# Designing an antibody against a Sporichthya L,D-transpeptidase

A tryptophan in a surface loop is the landmark of this site on the target, an L,D-transpeptidase from Sporichthya sp. The binder is an antibody Fv. None of these designs has been made or assayed, so every structure and outcome is a computed prediction.

Target sequence: MTQSGRLTKATMKRMQKNNAVACDDRPVPSHSGKGRRIVMSQGQNWIWLVNADGSVKAQGGIVDNDWLPQDVYYTGAQCGKPARSRYRTDRSGGLQINYFVRFHDCIVGFHEIPVSKRTGRPIHPDYYAGTDLSKSHGCIRMPHPLIKHLYDFAAVRTKVVVT

Starting antibody: VH: QVQLVQSGAEVKKTGSSVKVSCKASGYDFALIGIHWVRQAPGQALEWMGHFFAVFKRSKYNDKFKGRVTLTVDRSMSTAYMELSSLRSEDTAMYYCKTEEYIYEYWGQGTMVTVSS VL: DIVMTQSPDSLAVSLGERATINCKSSQSYLNSNNNYLQITWYQQKPGQPPKLLIYWGSTRASGVPDRFSGSGSGTDFTLTISSLQAEDVAVYYCQNERKGTSTFGQGTKVEIK

Predicted starting complex, target first:
């Protein structure tokens, strides 16, 4: 960390590289149910992929939204749209929005931090994940390594617990 | 490309209500939050409220104390701002605003003039 | 309630010279995740809606010239125009948005000296 108390880019990258069972790992919330599930904490800006036996497949910071009700949801196809989309473009055509996983109201899901097609770079740094530095407009943005784990984890209908 | 087109200018008397529309094209309105911002002539920008249509939830600036109502008709891709019990100090340009990730989209503004 | 206070209220700067606009929030938020206030800067020319310049404190919006930069943290934030151009004559606003509510500063008018 820097002298100012802010995380450096190098420190943030190391934390993200270690987000699957690492020194900054966090316990799964006690009120999140049991069994195979995705657990998302709005208060922590954090997500856990929990295996059926209770072990954690992966965890890490997210950019969430304040408007999503704390409830139980399920991943899956909705409104004639697929459950998951590996490659996606926003309506403007200027952003690549990959590894989309749908879970609510036809259009709410998890996805990778969008990448600008013009610059080839993510729209914000990975270290915004796990903080309130950015706002989401409904979807949950995730750094590349973590969203890849979630995308594979949600290959089948998967419970999503929002706490 | 997202475009927000607002309804035309309004002239209103004190005590009445106004309802300004904001129609979106090029984007599924159901996902985006709609902010309403006003600006009296020669004055600063003033945030009025935010409606998040996906969750049918809103937050308002307490200054308006129940005089403002924000709604969305998802089938028409149109947001509405209704301001009741109009006062002369409500004379302002009213803007709708939304965003898509890093892009911000503003309506052209609707002038509302309130006179007795 | 968070109050956003800009200084100065108006500023006259010669072409090619540096313009500096300050914005101070009445409080800052830090939580266990070391989160900070989100500060947005807008430019507004007469008869036009506001134009996004800087978001997340220091990130320039698409199409915004390099001469615009944002900085600061905690409660103190700055918009800098490194070399003022004629088209930069406008009113500039800082904005804080947190937990679904928003507050604008009172604006800073920038003019050619």
């Amino acid at each position: 960390m820097t002298q100012s108390g802010r995380l450096t880019k190098a420190t943030m990258k190391r934390m993200q590289k270690n987000n699957a069972v690492a020194c900054d790992d966090r316990p799964v919330p006690s009120h999140s149910g049991k069994g195979r599930r995705i657990v998302m904490s709005q208060g922590q800006n954090w997500i856990w992929l929990v295996n059926a036996d209770g072990s954690v497949k992966a965890q890490g910071g997210i950019v969430d939204n304040d408007w999503l009700p704390q409830d139980v949801y399920y991943t899956g196809a909705q409104c004639g749209k697929p459950a998951r989309s590996r490659y996606r473009t926003d309506r403007s055509g200027g952003l690549q929005i990959n590894y989309f996983v749908r879970f609510h109201d036809c259009i709410v899901g998890f996805h990778e931090i969008p990448v600008s097609k013009r610059t080839g770079r993510p729209i914000h740094p990975d270290y915004y994940a796990g903080t309130d530095l950015s706002k989401s407009h409904g979807c949950i943005r995730m750094p590349h390594p973590l969203i890849k784990h979630l995308y594979d984890f949600a290959a089948v209908r998967t419970k999503v617990v929002v706490t | 490309q997202v475009q927000l087109v607002q309804s035309g200018a309004e002239v209103k008397k004190t005590g009445s209500s106004v309802k300004v529309s904001c129609k979106a094209s090029g984007y599924d309105f159901a996902l985006i939050g709609i902010h309403w911002v006003r600006q009296a002539p020669g004055q600063a920008l003033e945030w009025m409220g935010h409606f998040f249509a996906v969750f049918k939830r809103s937050k308002y600036n307490d200054k308006f104390k129940g005089r403002v109502t924000l709604t969305v008709d998802r089938s028409m891709s149109t947001a509405y701002m209704e301001l009741s019990s109009l006062r002369s100090e409500d004379t302002a340009m009213y803007y709708c605003k939304t965003e898509e990730y890093i892009y911000e989209y503003w309506g052209q503004g609707t002038m509302v003039t309130v006179s007795s | 309630d968070i109050v956003m206070t800009q200084s100065p209220d108006s500023l006259a700067v010669s072409l090619g010279e540096r313009a500096t606009i300050n914005c101070k929030s009445s409080q800052s938020y830090l939580n266990s995740n070391n989160n900070y206030l989100q500060i947005t800067w807008y430019q507004q020319k007469p008869g036009q809606p506001p134009k996004l310049l800087i978001y997340w404190g220091s990130t320039r919006a698409s199409g915004v010239p390099d001469r615009f930069s944002g900085s600061g943290s905690g409660t103190d934030f700055t918009l800098t125009i490194s070399s003022l151009q004629a088209e930069d004559v406008a009113v500039y606003y800082c904005q804080n948005e947190r937990k679904g509510t928003s507050t604008f500063g009172q604006g800073t008018k920038v003019e050619i000296k």

Numbering runs sequentially along each chain. Antibody residues are marked heavy or light, and all others belong to the target. Each variant is built from, and compared with, the best design so far, initially the starting antibody.

1. Is the variant with heavy F55R and light Y36V predicted to bind worse? Yes, far worse. Heavy Phe55, in CDR-H2, lies against Trp67, Leu68, Pro69 and His104, while light Tyr36, in CDR-L1, rests on Leu133. The variant cannot be placed reliably on the target. Both mutations remove an aromatic ring from a largely nonpolar contact, and either could be responsible.

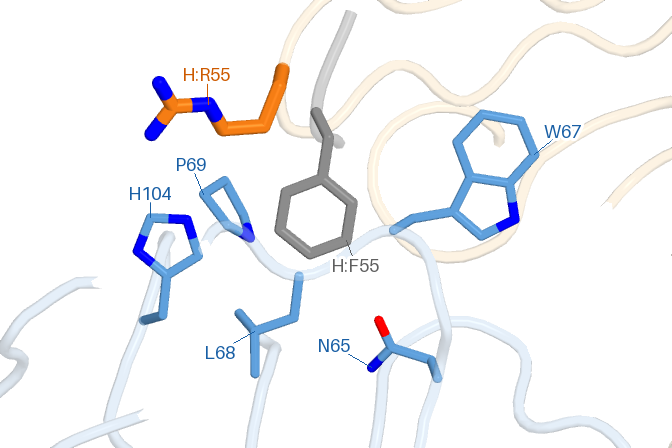
Heavy F55R, laid onto the earlier pose near Trp67, Leu68, Pro69 and His104, with the old side chain gray, the new one orange and target residues blue. Only one of the repeated predictions is pictured each time, with dashes for its possible hydrogen bonds; the text goes by what most predictions agree on, which may be fewer bonds.

2. Up, down or flat: where does heavy F52P send predicted binding? Sharply down. Heavy Phe52, in CDR-H2, meets Trp67, His137 and Gly138, whereas the proline variant finds no dependable pose. Proline offers less surface and restricts the backbone, and either effect could matter.

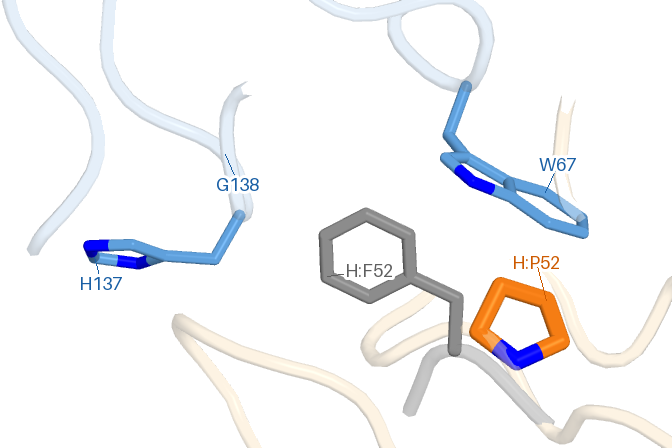
Heavy F52P, laid onto the earlier pose beside Trp67, His137 and Gly138.

3. How does predicted affinity change with heavy Y101V? It falls steeply. Heavy Tyr101, in CDR-H3, nestles among Leu95, Ile97, His111, Pro114, Ile123 and Arg141, and hydrogen-bonds to His111. With valine, no convincing complex emerges. Its short side chain probably cannot fill this pocket, and it has no hydrogen-bonding group.

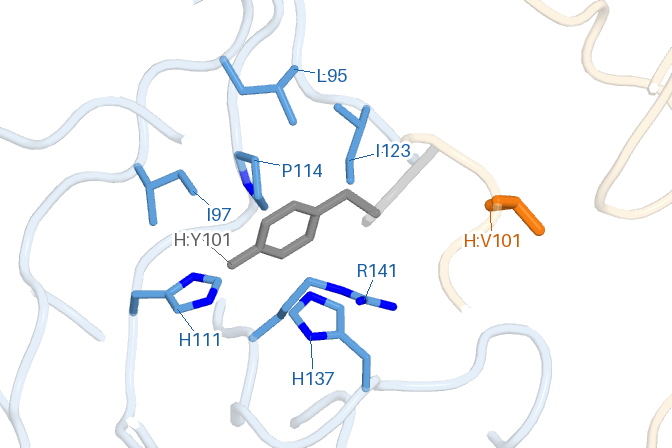
Heavy Y101V, laid onto the earlier pose among Leu95, Ile97, His111, Pro114 and Arg141.

4. Is the light G100K variant's predicted binding stronger or weaker? Stronger. Light Gly100, in CDR-L3, only grazes Trp67, but lysine lies against both Trp67 and Asp66, and the antibody shifts position. A long chain with a positive tip plausibly suits an aromatic ring next to an acid, though no salt bridge appears. This variant becomes the best design so far.

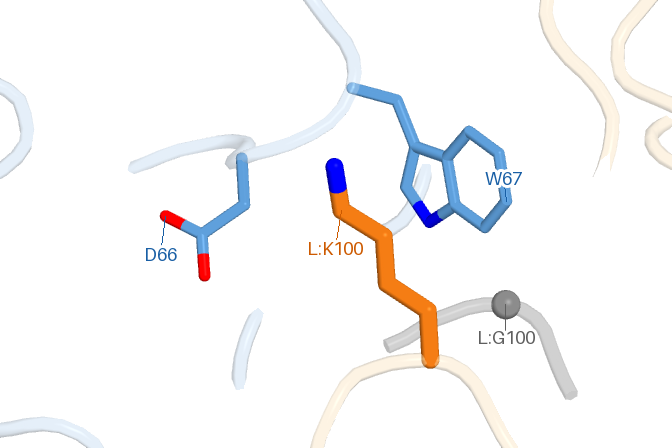
Light G100K beside Asp66 and Trp67.

5. How does the variant with heavy D28Q and heavy S58V compare with the best design so far? It is predicted to bind more tightly. In CDR-H1, heavy Asp28 forms a salt bridge with Arg91, while glutamine merely brushes Lys81, Arg91 and Ile107. Heavy position 58, in CDR-H2, skims Trp67 as either serine or valine. Elsewhere, light Trp56 gains contact with Tyr128. The mutated residues' own contacts do not explain the improvement, and neither mutation can be credited alone. Both are carried forward.

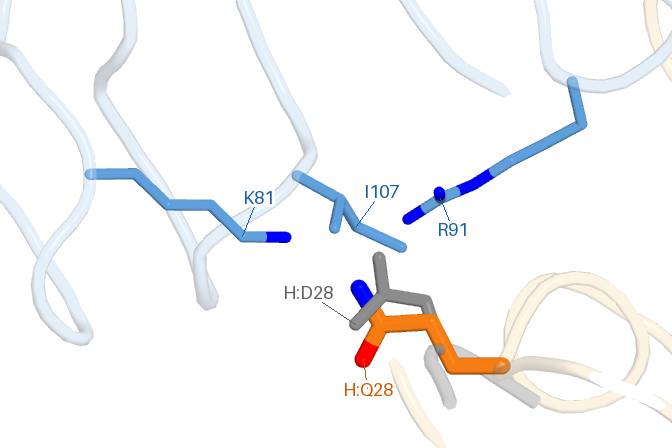
Heavy D28Q near Lys81, Arg91 and Ile107.

6. Is the light N33A variant expected to bind worse? No, better. By now light Asn33, in CDR-L1, has only a faint contact with Thr131, and alanine has no lasting contact at all. The pose changes: heavy Glu99 and heavy Glu104 gain salt bridges with Lys135, and light Leu37 settles against Tyr128. Meanwhile, heavy Arg57 leaves Pro69 and heavy Glu99 loses its hydrogen bond to His137. The benefit seems to come indirectly, from this reseating. The mutation joins the best design so far.

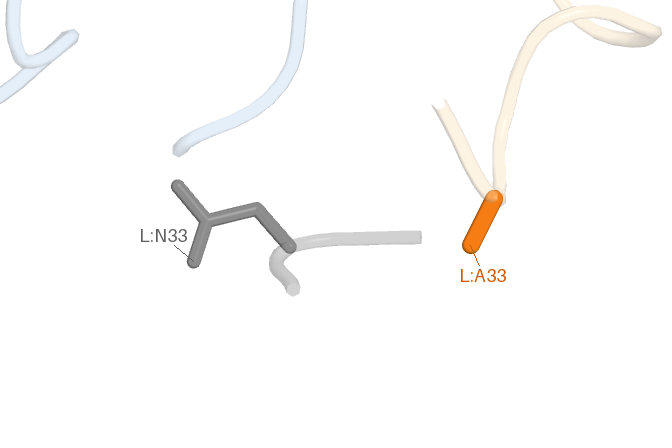
Light N33A, with the old binder laid onto the new pose and no target residue close enough to draw.

7. Does light Q38N move predicted binding up, down or not at all? Far down. Light Gln38, in CDR-L1, has only marginal contact with Asp132 and Ser134, yet the shorter asparagine leaves no trustworthy pose. Such slight contacts do not account for the loss; glutamine may help support the antibody's own loop.

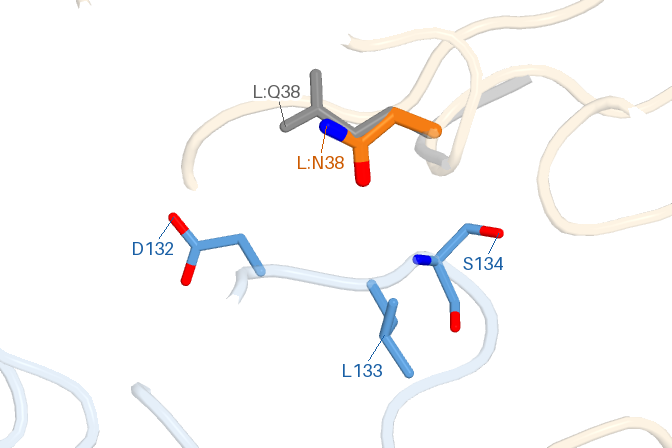
Light Q38N, laid onto the earlier pose near Asp132, Leu133 and Ser134.

8. What happens to predicted affinity with heavy V54L? It falls. Heavy Val54, in CDR-H2, sits against Asp105, while leucine reaches Ile107 and Val108 instead. That pairing looks agreeable, but heavy Glu100 loses its hydrogen bond to the Arg91 backbone, heavy Tyr101 leaves Asp90, and light Leu37 loses a backbone hydrogen bond with Ser134. Heavy Lys97 also comes close to the like-charged Lys135. The extra bulk may strain the fit elsewhere, and valine stays.

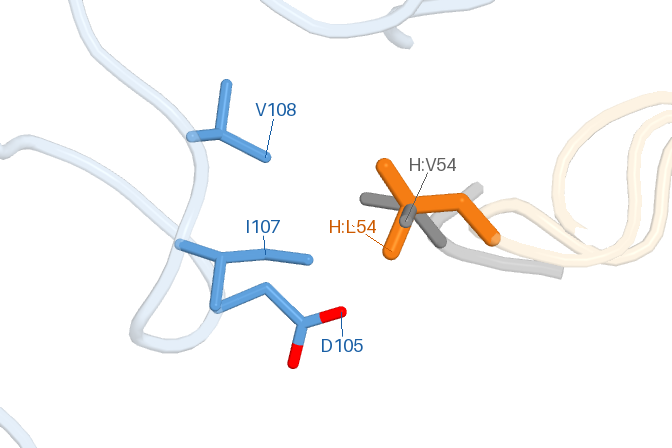
Heavy V54L among Asp105, Ile107 and Val108.

9. Stronger or weaker: which describes the heavy Y103L variant's predicted binding? Much weaker. Heavy Tyr103, in CDR-H3, covers Ser92 and Leu95, and the leucine variant has no credible placement. Nonpolar character alone appears insufficient, so tyrosine's flat ring or its reach may be needed.

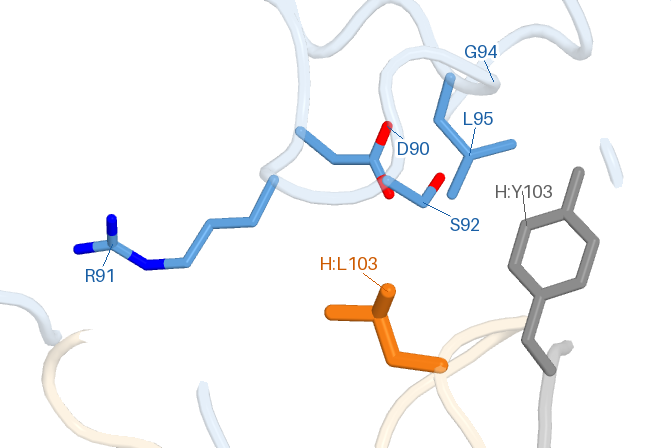
Heavy Y103L near Arg91, Ser92, Gly94 and Leu95.

10. How does the heavy Y101T variant bind relative to the best design so far? Far more weakly, by prediction. Heavy Tyr101 now touches Asp90, Leu95, Ile97, His111, Pro114 and Arg141, still hydrogen-bonding to His111. Threonine, like valine, yields no reliable complex. A hydroxyl on a short side chain does not rescue the position, which suggests that size and reach matter.

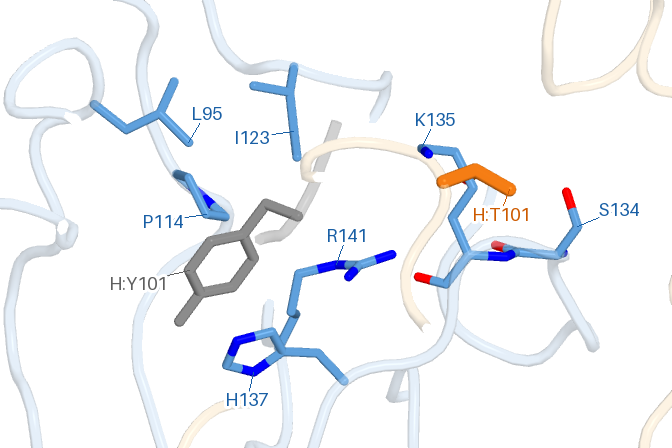
Heavy Y101T, laid onto the earlier pose near Leu95, Pro114, Ile123 and Arg141.

11. Is the variant with heavy F52M and light E97L expected to bind worse? Yes, by a wide margin. Heavy Phe52 rests against Trp67 and His137, while light Glu97, in CDR-L3, now only skirts Ser134 and Lys135. The variant's position on the target is uncertain. Losing the ring or losing an acid near Lys135 could each be costly, and their effects cannot be separated.

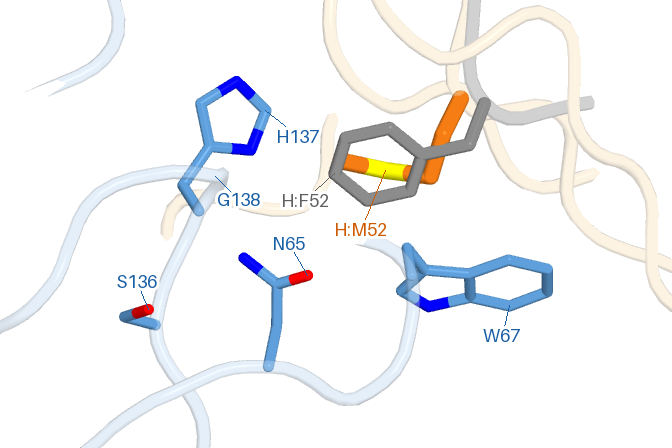
Heavy F52M near Trp67, His137 and Gly138.

12. Up, down or flat: how does heavy E99Q affect predicted binding? Steeply down. Heavy Glu99, in CDR-H3, forms a salt bridge with Lys135, whereas glutamine just grazes His137. The antibody shifts, and heavy Glu104 loses its own bridge to Lys135. Heavy Glu100 escapes the like-charged Asp90 but gives up its hydrogen bond to the Arg91 backbone. Since glutamine is nearly the same shape as glutamate, the negative charge is probably what counts.

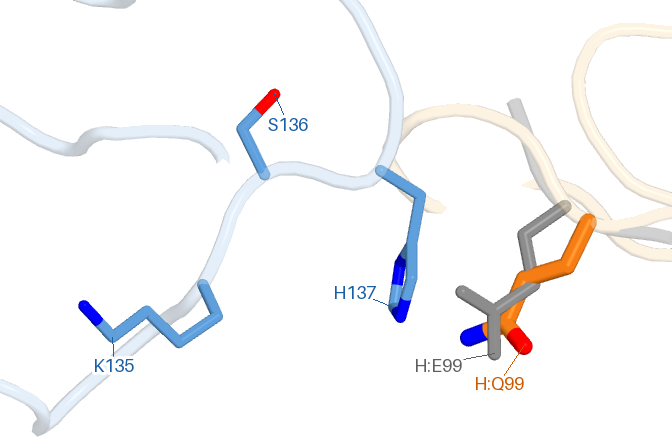
Heavy E99Q near Lys135, Ser136 and His137.

13. How does predicted affinity respond to heavy F52P in the present design? It falls sharply, as before. The phenylalanine's contacts with Trp67 and His137 again give way to an unresolved pose. The mutations adopted since the earlier attempt do not make proline tolerable.

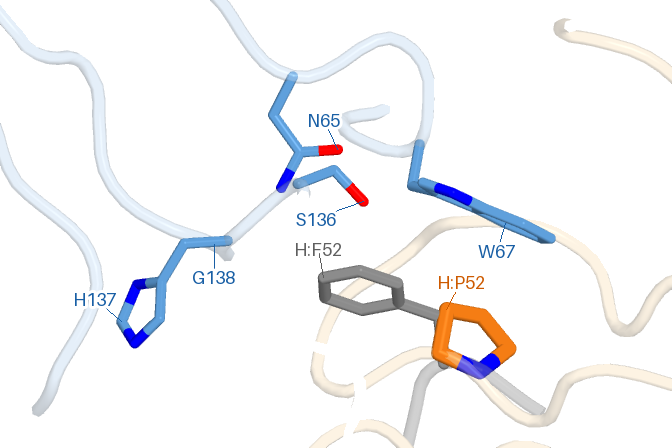
Heavy F52P, laid onto the earlier pose near Asn65, Trp67 and His137.

14. Is predicted binding stronger or weaker with heavy Y27E and light W56S? Far weaker. Heavy Tyr27, in CDR-H1, leans on Arg91. Light Trp56, in CDR-L2, spans Ile123, His124, Tyr128, Leu133 and Ser134, and hydrogen-bonds to the Ser134 backbone. The variant cannot be positioned with confidence. Serine could hardly cover tryptophan's broad patch, but the tyrosine's removal may contribute too.

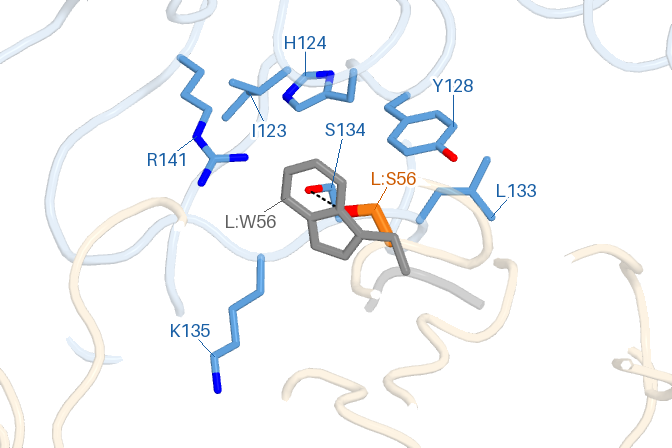
Light W56S near Ile123, His124, Tyr128, Leu133 and Ser134.

The overall best design is variant 6, carrying heavy D28Q, heavy S58V, light N33A and light G100K. It is predicted to bind far better than the starting antibody, with moderate confidence in the modelled interface.

Final antibody: VH: QVQLVQSGAEVKKTGSSVKVSCKASGYQFALIGIHWVRQAPGQALEWMGHFFAVFKRVKYNDKFKGRVTLTVDRSMSTAYMELSSLRSEDTAMYYCKTEEYIYEYWGQGTMVTVSS VL: DIVMTQSPDSLAVSLGERATINCKSSQSYLNSANNYLQITWYQQKPGQPPKLLIYWGSTRASGVPDRFSGSGSGTDFTLTISSLQAEDVAVYYCQNERKKTSTFGQGTKVEIK

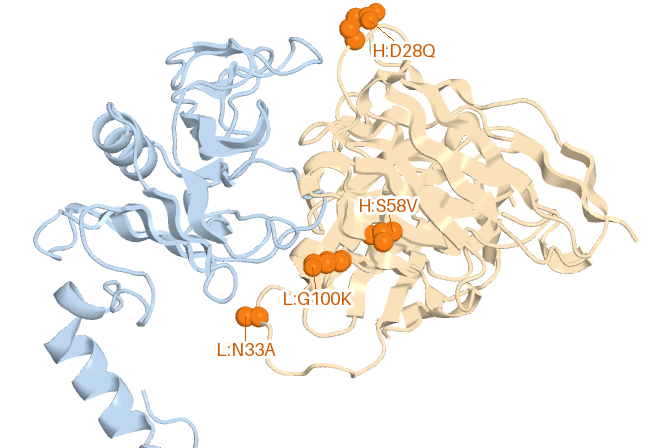
The final complex, with the target pale blue, the binder pale orange and side chains that differ from the start shown as orange spheres.

For this target, the predictions favor aromatic coverage combined with well-placed charge. In CDR-H3, they favor heavy Tyr101 reaching into the pocket around His111, heavy Tyr103 over Leu95, and heavy Glu99 pairing with Lys135, joined by heavy Glu104. Around Trp67, they favor heavy Phe52 and a lysine at light 100. Heavy Phe55 by Trp67 and light Trp56 by Tyr128 also make broad contacts, although each was changed only alongside another residue.

Elsewhere, the predictions prefer compact valine at heavy 54, alanine at light 33 and glutamine at light 38. They argue against shrinking the CDR-H3 tyrosines, putting proline at heavy 52 or neutralizing heavy Glu99.